# Side-chain swaps in a nanobody against a Phycisphaerales transcriptional repressor

The target is a transcriptional repressor from Phycisphaerales, or possibly one domain of it.

Target sequence: MRIDYHNHMAQRSRYTDEILRVVSDAGRPVSVDEIRDALRESGVGTATVYRVVNNCVEGGKLKKVELPNAAARFEPADLPHHHHFECDSCRKVYDVPGCAQGVADLAPEGFEVSQHEILLKGTCPECQEASV

Starting nanobody, numbered sequentially along the chain: EVQLVESGGGLVQPGGSLRLSCTASGMIYGYYTTGWYRQAPGNQRELAATITSAGIIDYADSVKGRFTISRDKNTVYLQMNSLKPEDTAVYYCHLSLKRDGGKPTDYWGQGTQVTVSS

Here is the predicted structure of the unmutated complex.
Amino acid sequence: MRIDYHNHMAQRSRYTDEILRVVSDAGRPVSVDEIRDALRESGVGTATVYRVVNNCVEGGKLKKVELPNAAARFEPADLPHHHHFECDSCRKVYDVPGCAQGVADLAPEGFEVSQHEILLKGTCPECQEASV
Amino acid sequence: EVQLVESGGGLVQPGGSLRLSCTASGMIYGYYTTGWYRQAPGNQRELAATITSAGIIDYADSVKGRFTISRDKNTVYLQMNSLKPEDTAVYYCHLSLKRDGGKPTDYWGQGTQVTVSS
């Protein structure tokens, strides 16, 4: 059997699988810094994590979550439609499953809504408990 | 509530092929790891193949190159080629869902028998 797979293989970091596992296991969107911290013992640098996650977004394995005035977060691409919550204290981001009722009604008459994104901000349960 | 229904098991000769299917009933939301574990009589249940929401695939060494896992919507498939008598086992579908950074919730199918014998 002749091996031709290297002629068609995309360049791939030795850390790609480790980074994808961190994101897959997180259960919420995570930042580059959070990924790097989870892989601290491997020695991976922040620049490498940043490059790998962006490549995974382009390759359709991850989705980038853009936040106002904050570093982006990353999550698996194969998730049902959902929205996000950002904690004002710890800056962790959480997925909010489901649909917002009535959001389409905000559009002007005759306009058809094809998508929407909602970001909630507030205090997560962990930070609420800590403030006591 | 999520329920898993397996199908596709049976009796096949060595060198034959089978395709297992597992369909999740209900709405699935969360970071998933899903796939197949197997258990031969007298042995512990072991991983055969898994796939995650980010497309990470893991195979047991004993099945690499012979088994292929894939997923389409709420159904996960295991294509089993070049079957050997050592592959005889009950195959269990597994789904692990993780939400909100919390601990995972595991779901198991009832199992489907695969028998490889002359």

All structures and binding changes here are computed predictions, not laboratory measurements.

## Step 1: Y31F

What happens when the binder's Tyr31, in CDR1, becomes phenylalanine?

Predicted affinity is much lower, and the starting design remains the baseline. Tyr31 lies against the target's Ser24, Ala26, Gly27, Arg28, Pro76 and Leu79, and hydrogen bonds to the backbone of Arg28. With phenylalanine, the binder has no reliable modelled placement. The swap removes only a hydroxyl group, which suggests that the hydrogen bond is central to anchoring this ring.

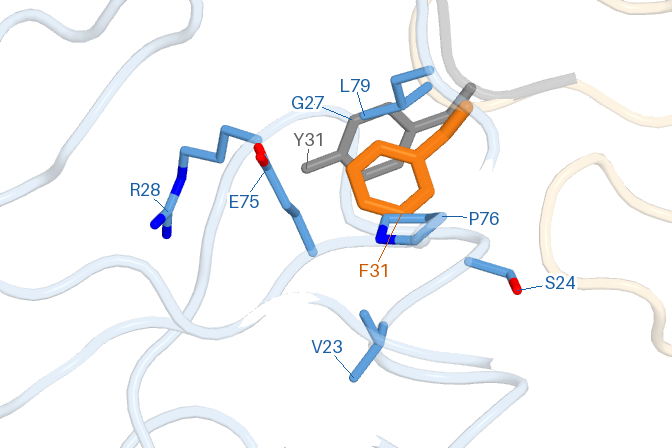
Y31F laid onto the baseline pose near the target's Ser24, Arg28 and Pro76, with the old side chain in gray, the new one in orange and target residues in blue. Here and below, any dashes link polar atoms that lie close in one sampled model; some don't hold up in repeat predictions, and the text doesn't count them.

## Step 2: Y31K

How does the binder fare with lysine at position 31?

The swap gives a far lower predicted affinity and is dropped. The contacts of Tyr31 give way to an uncertain binding arrangement. Lysine can donate hydrogen bonds, but a flexible chain probably cannot match a flat ring against the target's Pro76 and Leu79. It would also bring a positive charge near the target's Arg28.

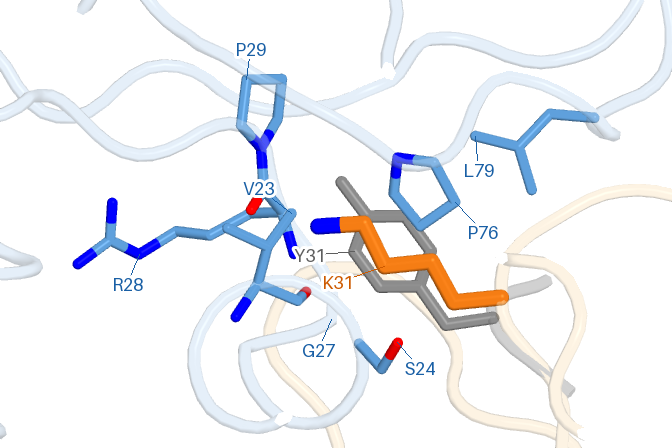
Y31K laid onto the baseline pose, with the target's Gly27, Arg28, Pro76 and Leu79.

## Step 3: Y29R

What does arginine do in place of the binder's Tyr29, also in CDR1?

Predicted affinity is lower, so the tyrosine stays. Tyr29 rests on Asp95 and Pro97, in a strand of the target. Arginine could in principle pair with that aspartate, yet the modelled complex becomes unreliable. Aromatic rings stack well on proline, and a complementary charge apparently does not make up for losing the ring.

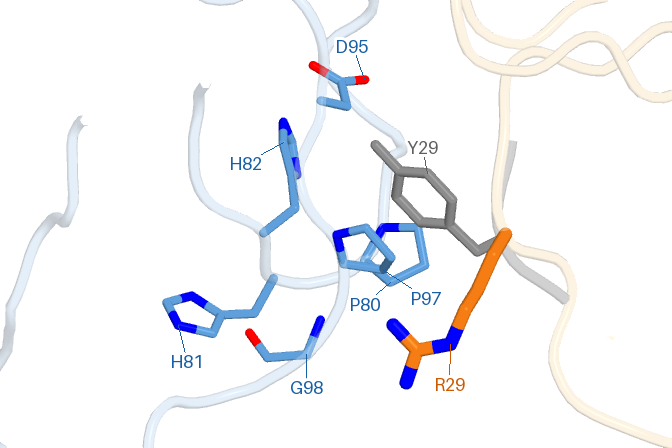
Y29R with the target's His82, Asp95 and Pro97.

## Step 4: G101S

What follows from replacing the binder's Gly101, in CDR3, with serine?

Predicted affinity is essentially unchanged, and the baseline stands. Gly101 makes a backbone-to-backbone hydrogen bond with Gly27, in a loop of the target. Serine only grazes the target's Ala26 and Arg28, and the binder's neighbouring Asp100 also loses its backbone bond to Gly27. These bonds seem dispensable, and a small side chain is tolerated here.

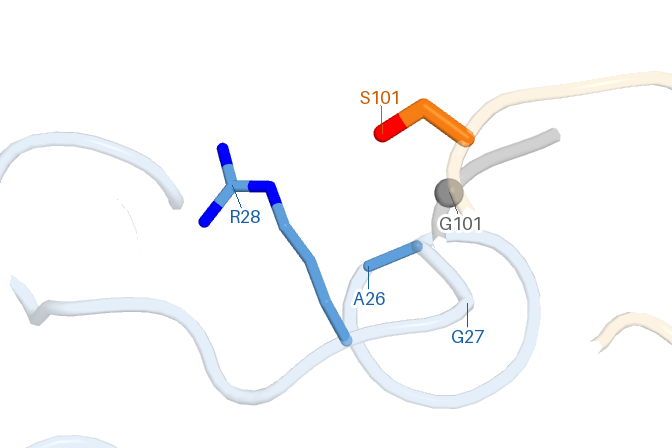
G101S beside the target's Ala26, Gly27 and Arg28.

## Step 5: Y31D

What is the effect of aspartate at the binder's position 31?

Predicted affinity is far lower, and the swap is discarded. No dependable pose emerges to replace the one Tyr31 supports. Although the target's Arg28 is nearby, a short, charged side chain is probably a poor filler for a site partly lined by proline and leucine. Phenylalanine, lysine and aspartate together suggest that the site needs both the ring and its hydroxyl.

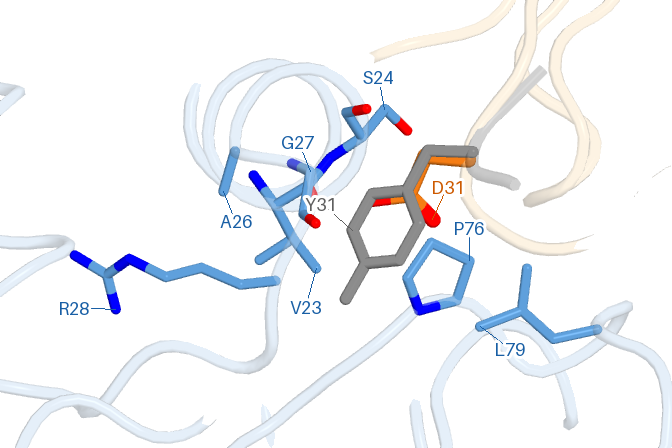
Y31D laid onto the baseline pose among the target's Ser24, Arg28, Pro76 and Leu79.

## Step 6: Y29L

How does leucine compare with tyrosine at the binder's position 29?

Leucine has a much lower predicted affinity and is not kept. Where tyrosine sits on the target's Asp95 and Pro97, leucine leaves the binder's placement in doubt. Hydrophobic bulk alone is evidently insufficient. Like arginine, leucine lacks an aromatic ring, and it also offers nothing polar to the aspartate.

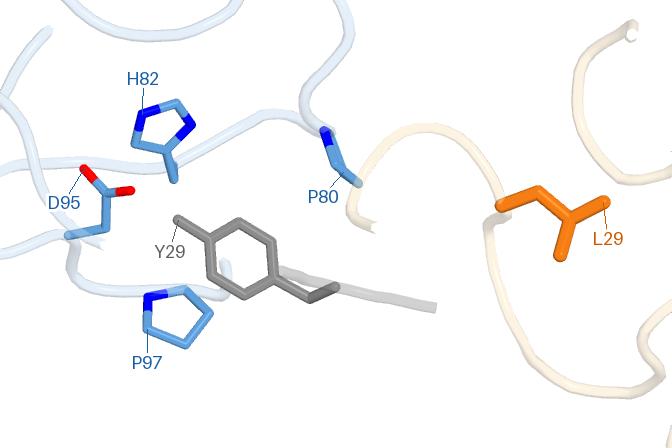
Y29L laid onto the baseline pose near the target's His82, Asp95 and Pro97.

## Step 7: G101Y

What happens with tyrosine at the binder's position 101?

Predicted affinity ends up much lower, so glycine stays. The baseline's close backbone contact with the target's Gly27 gives way to a complex that cannot be modelled with confidence. Serine gives up the same hydrogen bond at no evident cost, so size is the likelier problem. A large ring may crowd the target's loop or distort CDR3.

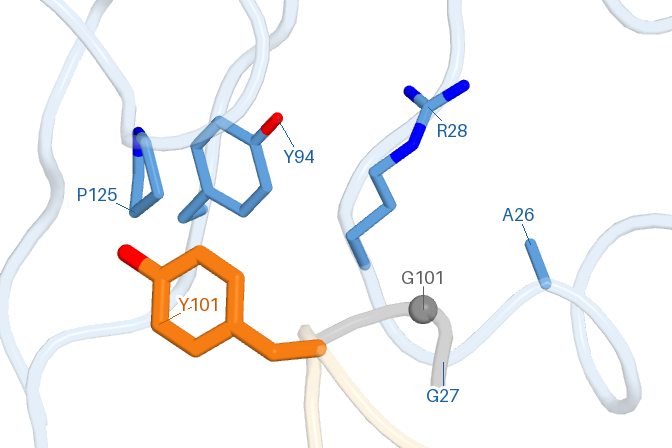
Y101 of the G101Y variant laid onto the baseline pose, with the target's Ala26, Gly27, Arg28 and Tyr94.

## Step 8: T52F

What does phenylalanine do in place of the binder's Thr52, in CDR2?

Predicted affinity stays about level, and the swap is not carried forward. Threonine hydrogen bonds to Ser24 on a target helix, whereas phenylalanine only brushes the target's Arg21, Asp25 and Asp78. The binder's Tyr32 also stops packing against Asp78. The threonine's bond appears unessential, and the ring seems to find no snug site among these charged residues.

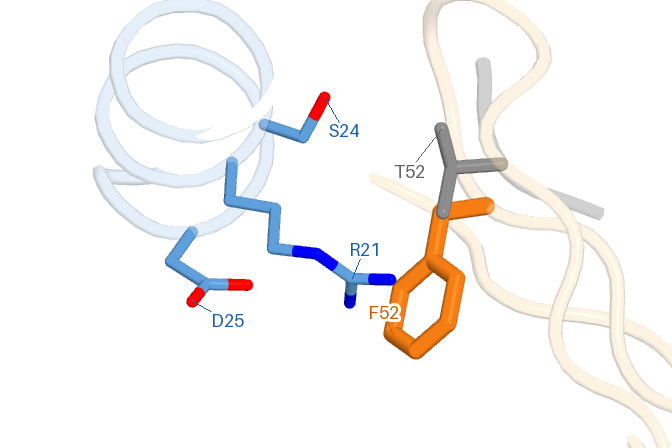
T52F near the target's Arg21, Ser24 and Asp25.

## Step 9: P104S

What comes of turning the binder's Pro104, in CDR3, into serine?

Predicted affinity is much higher, and this variant becomes the baseline. Neither residue makes a lasting contact with the target. Elsewhere, the binder's Tyr29 gains packing against the target's Leu79, but that hardly explains so large a change. Proline restricts the backbone, so its removal may let CDR3 settle into a shape that suits the rest of the interface.

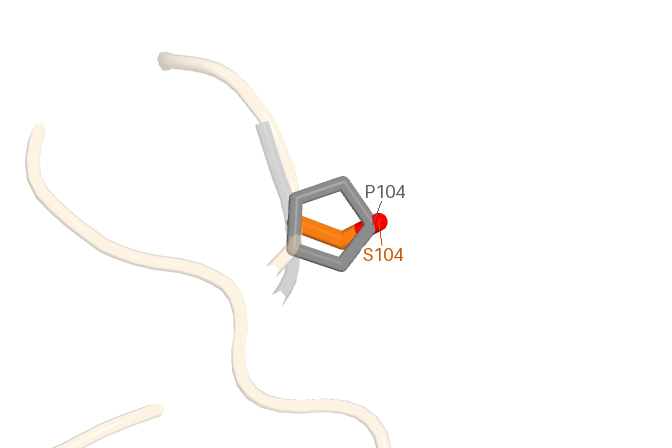
P104S, with no target residue close enough to be drawn.

## Step 10: I56L

How does the design respond when Ile56, in the binder's CDR2, becomes leucine?

The result is a higher predicted affinity, and the swap joins P104S in the baseline. Isoleucine lies against Leu20 and Arg21 of the target helix. Leucine keeps both contacts and also reaches Asp17. Meanwhile, the binder's Thr52 gains packing on the target's Ser24 as Tyr31 loses it. Leucine branches farther from the backbone than isoleucine, which plausibly lets it fit better along the helix.

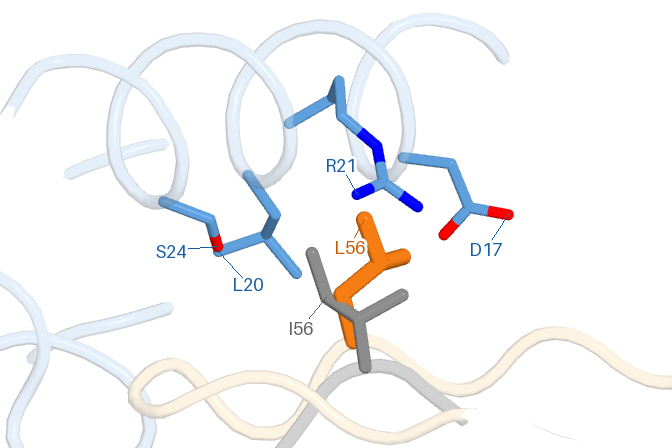
I56L with the target's Asp17, Leu20, Arg21 and Ser24.

## Step 11: D100Y

What is the effect of tyrosine in place of the binder's Asp100, in CDR3?

This swap leaves predicted affinity lower and is set aside. Asp100 bonds through its backbone to the target's Gly27, while Tyr100 instead lies on the target's His82, Asp95 and Pro97. That patch already serves the binder's Tyr29, which now loses its packing on Leu79 and His82 and its hydrogen bond to Asp95. The binder's Tyr31 gains a bond to Asp95, but the new ring seems mainly to compete with a well-placed one.

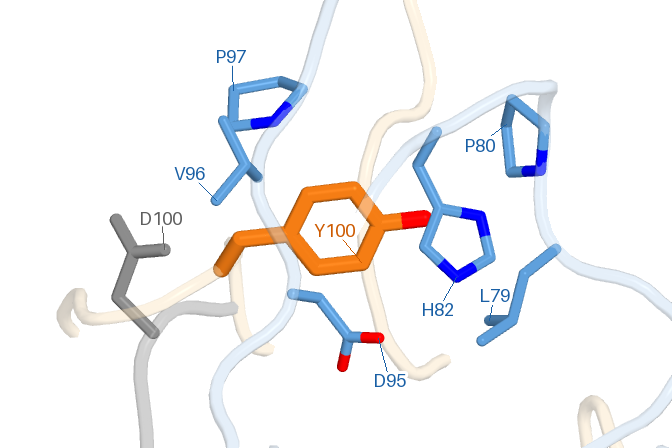
D100Y with the target's His82, Asp95 and Pro97, showing the old binder laid onto the new pose.

## Step 12: S53A

What happens when the binder's Ser53, in CDR2, becomes alanine?

Predicted affinity is higher, and the baseline now carries P104S+I56L+S53A. Serine touches the target's Pro76 and shares a backbone hydrogen bond with its Asp78. Alanine gives up that bond and nestles against both Ser24 and Pro76.

The neighbours adjust too. The binder's Ala54 gains a backbone hydrogen bond to the target's Ser24, and Tyr31 packs on that serine again. The binder's Tyr32 lets go of Asp78, and Leu56 loses its contact with the target's Leu20. A small nonpolar side chain may let CDR2 sit closer to Ser24, which appears to be worth more than the contacts surrendered.

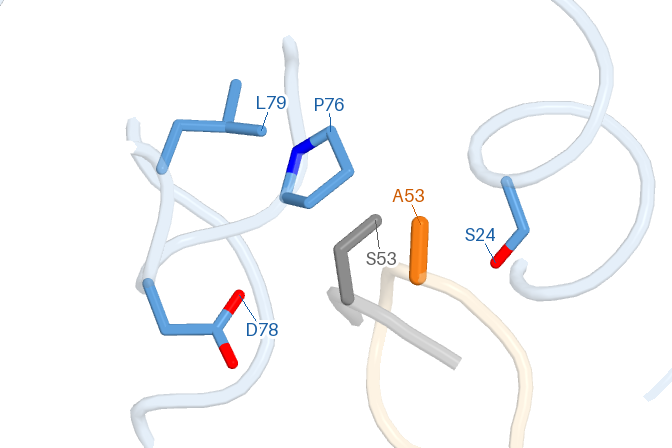
S53A with the target's Ser24, Pro76 and Asp78.

## Step 13: Y29S

How does this baseline fare with serine at the binder's position 29?

Predicted affinity comes out lower, and tyrosine is retained. By now Tyr29 lies against the target's Pro80, His82, Asp95 and Pro97, and hydrogen bonds to His82 and Asp95. Serine keeps only the contact with Pro97, and a new backbone bond from the binder's Gly55 to the target's Lys61 does not compensate. As with arginine and leucine, the likely shortcoming is the absence of a broad ring with a polar tip.

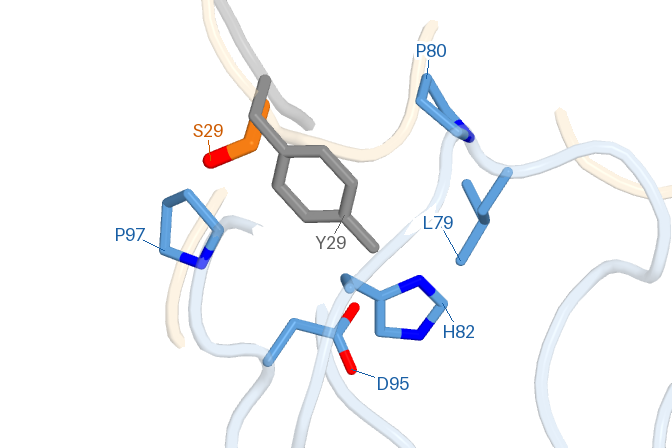
Y29S with the target's Pro80, His82, Asp95 and Pro97.

## Step 14: R99A

What follows when the binder's Arg99, in CDR3, is shortened to alanine?

There is no clear change in predicted affinity, so the baseline keeps arginine. Arg99 only skims the target's Gly27, and alanine is similarly light on Asp25, Ala26 and Gly27. The binder's Asp100 and Gly101 lose their backbone bonds to Gly27, and Tyr31 loses its packing on the target's Ser24. In exchange, Asp100 packs and forms a salt bridge with the target's Arg28, and the binder's Gly55 bonds through its backbone to the target's Lys61. CDR3 seems to have more than one comparable way of meeting this loop.

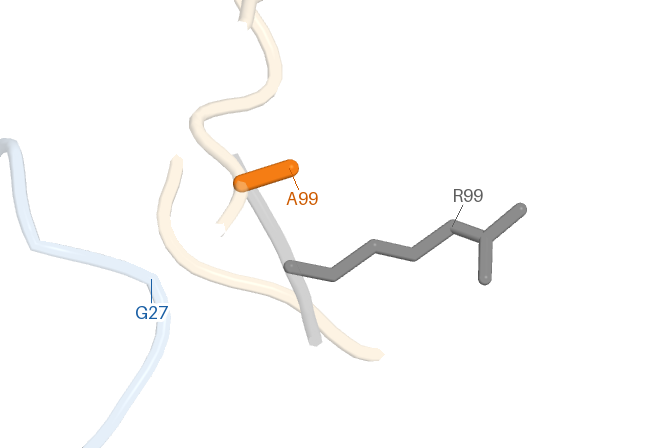
R99A near the target's Gly27.

## Step 15: G55W

What does tryptophan do in place of the binder's Gly55, in CDR2?

Predicted affinity is far lower, and the swap is rejected. Glycine makes only slight contact with the target's Lys61. Tryptophan packs on and hydrogen bonds to the target's Asp78, and the binder's framework Arg71 gains a salt bridge to the same residue. The binder's Tyr29 loses its hydrogen bond to the target's His82, but these contacts do not account for the size of the drop. Glycine may permit a CDR2 turn that a bulky residue strains.

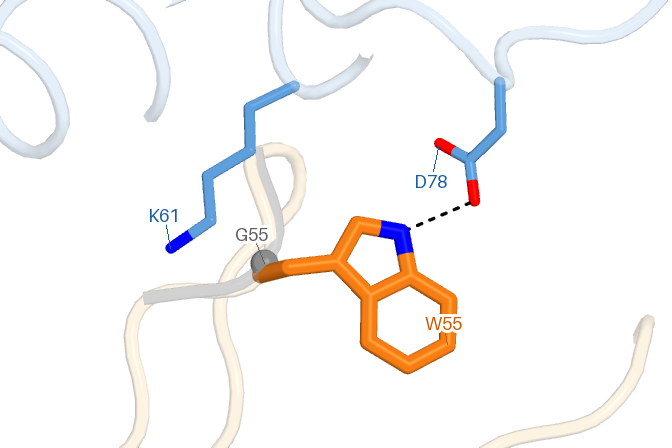
G55W with the target's Lys61 and Asp78.

## The final design

The best design overall carries P104S+I56L+S53A. Its predicted affinity is much higher than that of the starting nanobody, and its interface is modelled with confidence.

Final sequence: EVQLVESGGGLVQPGGSLRLSCTASGMIYGYYTTGWYRQAPGNQRELAATITAAGLIDYADSVKGRFTISRDKNTVYLQMNSLKPEDTAVYYCHLSLKRDGGKSTDYWGQGTQVTVSS

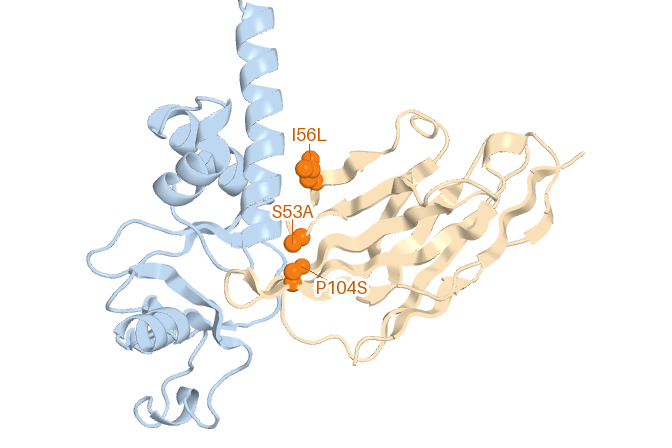
The whole final complex, with the target in pale blue, the binder in pale orange and the side chains that differ from the start as orange spheres.

## What this target wants from a binder

The predictions favor two tyrosines in CDR1. The binder's Tyr31 sits between the target's Ser24–Arg28 stretch and its Pro76 and Leu79, with a hydrogen bond to the Arg28 backbone. The binder's Tyr29 covers the target's Pro80, His82, Asp95 and Pro97. Every replacement tried at either position lowers predicted affinity.

In CDR2, they favor alanine at 53 against the target's Ser24 and Pro76, glycine at 55, and leucine at 56 along the helix. The binder's Asp58 and Lys98 form salt bridges with the target's Arg21 and Asp25, respectively, though neither is tested by a swap. In CDR3, serine is strongly preferred to proline at 104, apparently through an indirect effect. Positions 52 and 99 tolerate the swaps tried, and 101 accepts serine.

The predictions argue against bulky rings at the binder's positions 55 and 101, and against a tyrosine at 100 that intrudes on the site of Tyr29. Contacts with the target's Asp78 appear to be a poor goal in themselves, since predicted affinity rises in a step that sheds them and falls in one that adds them.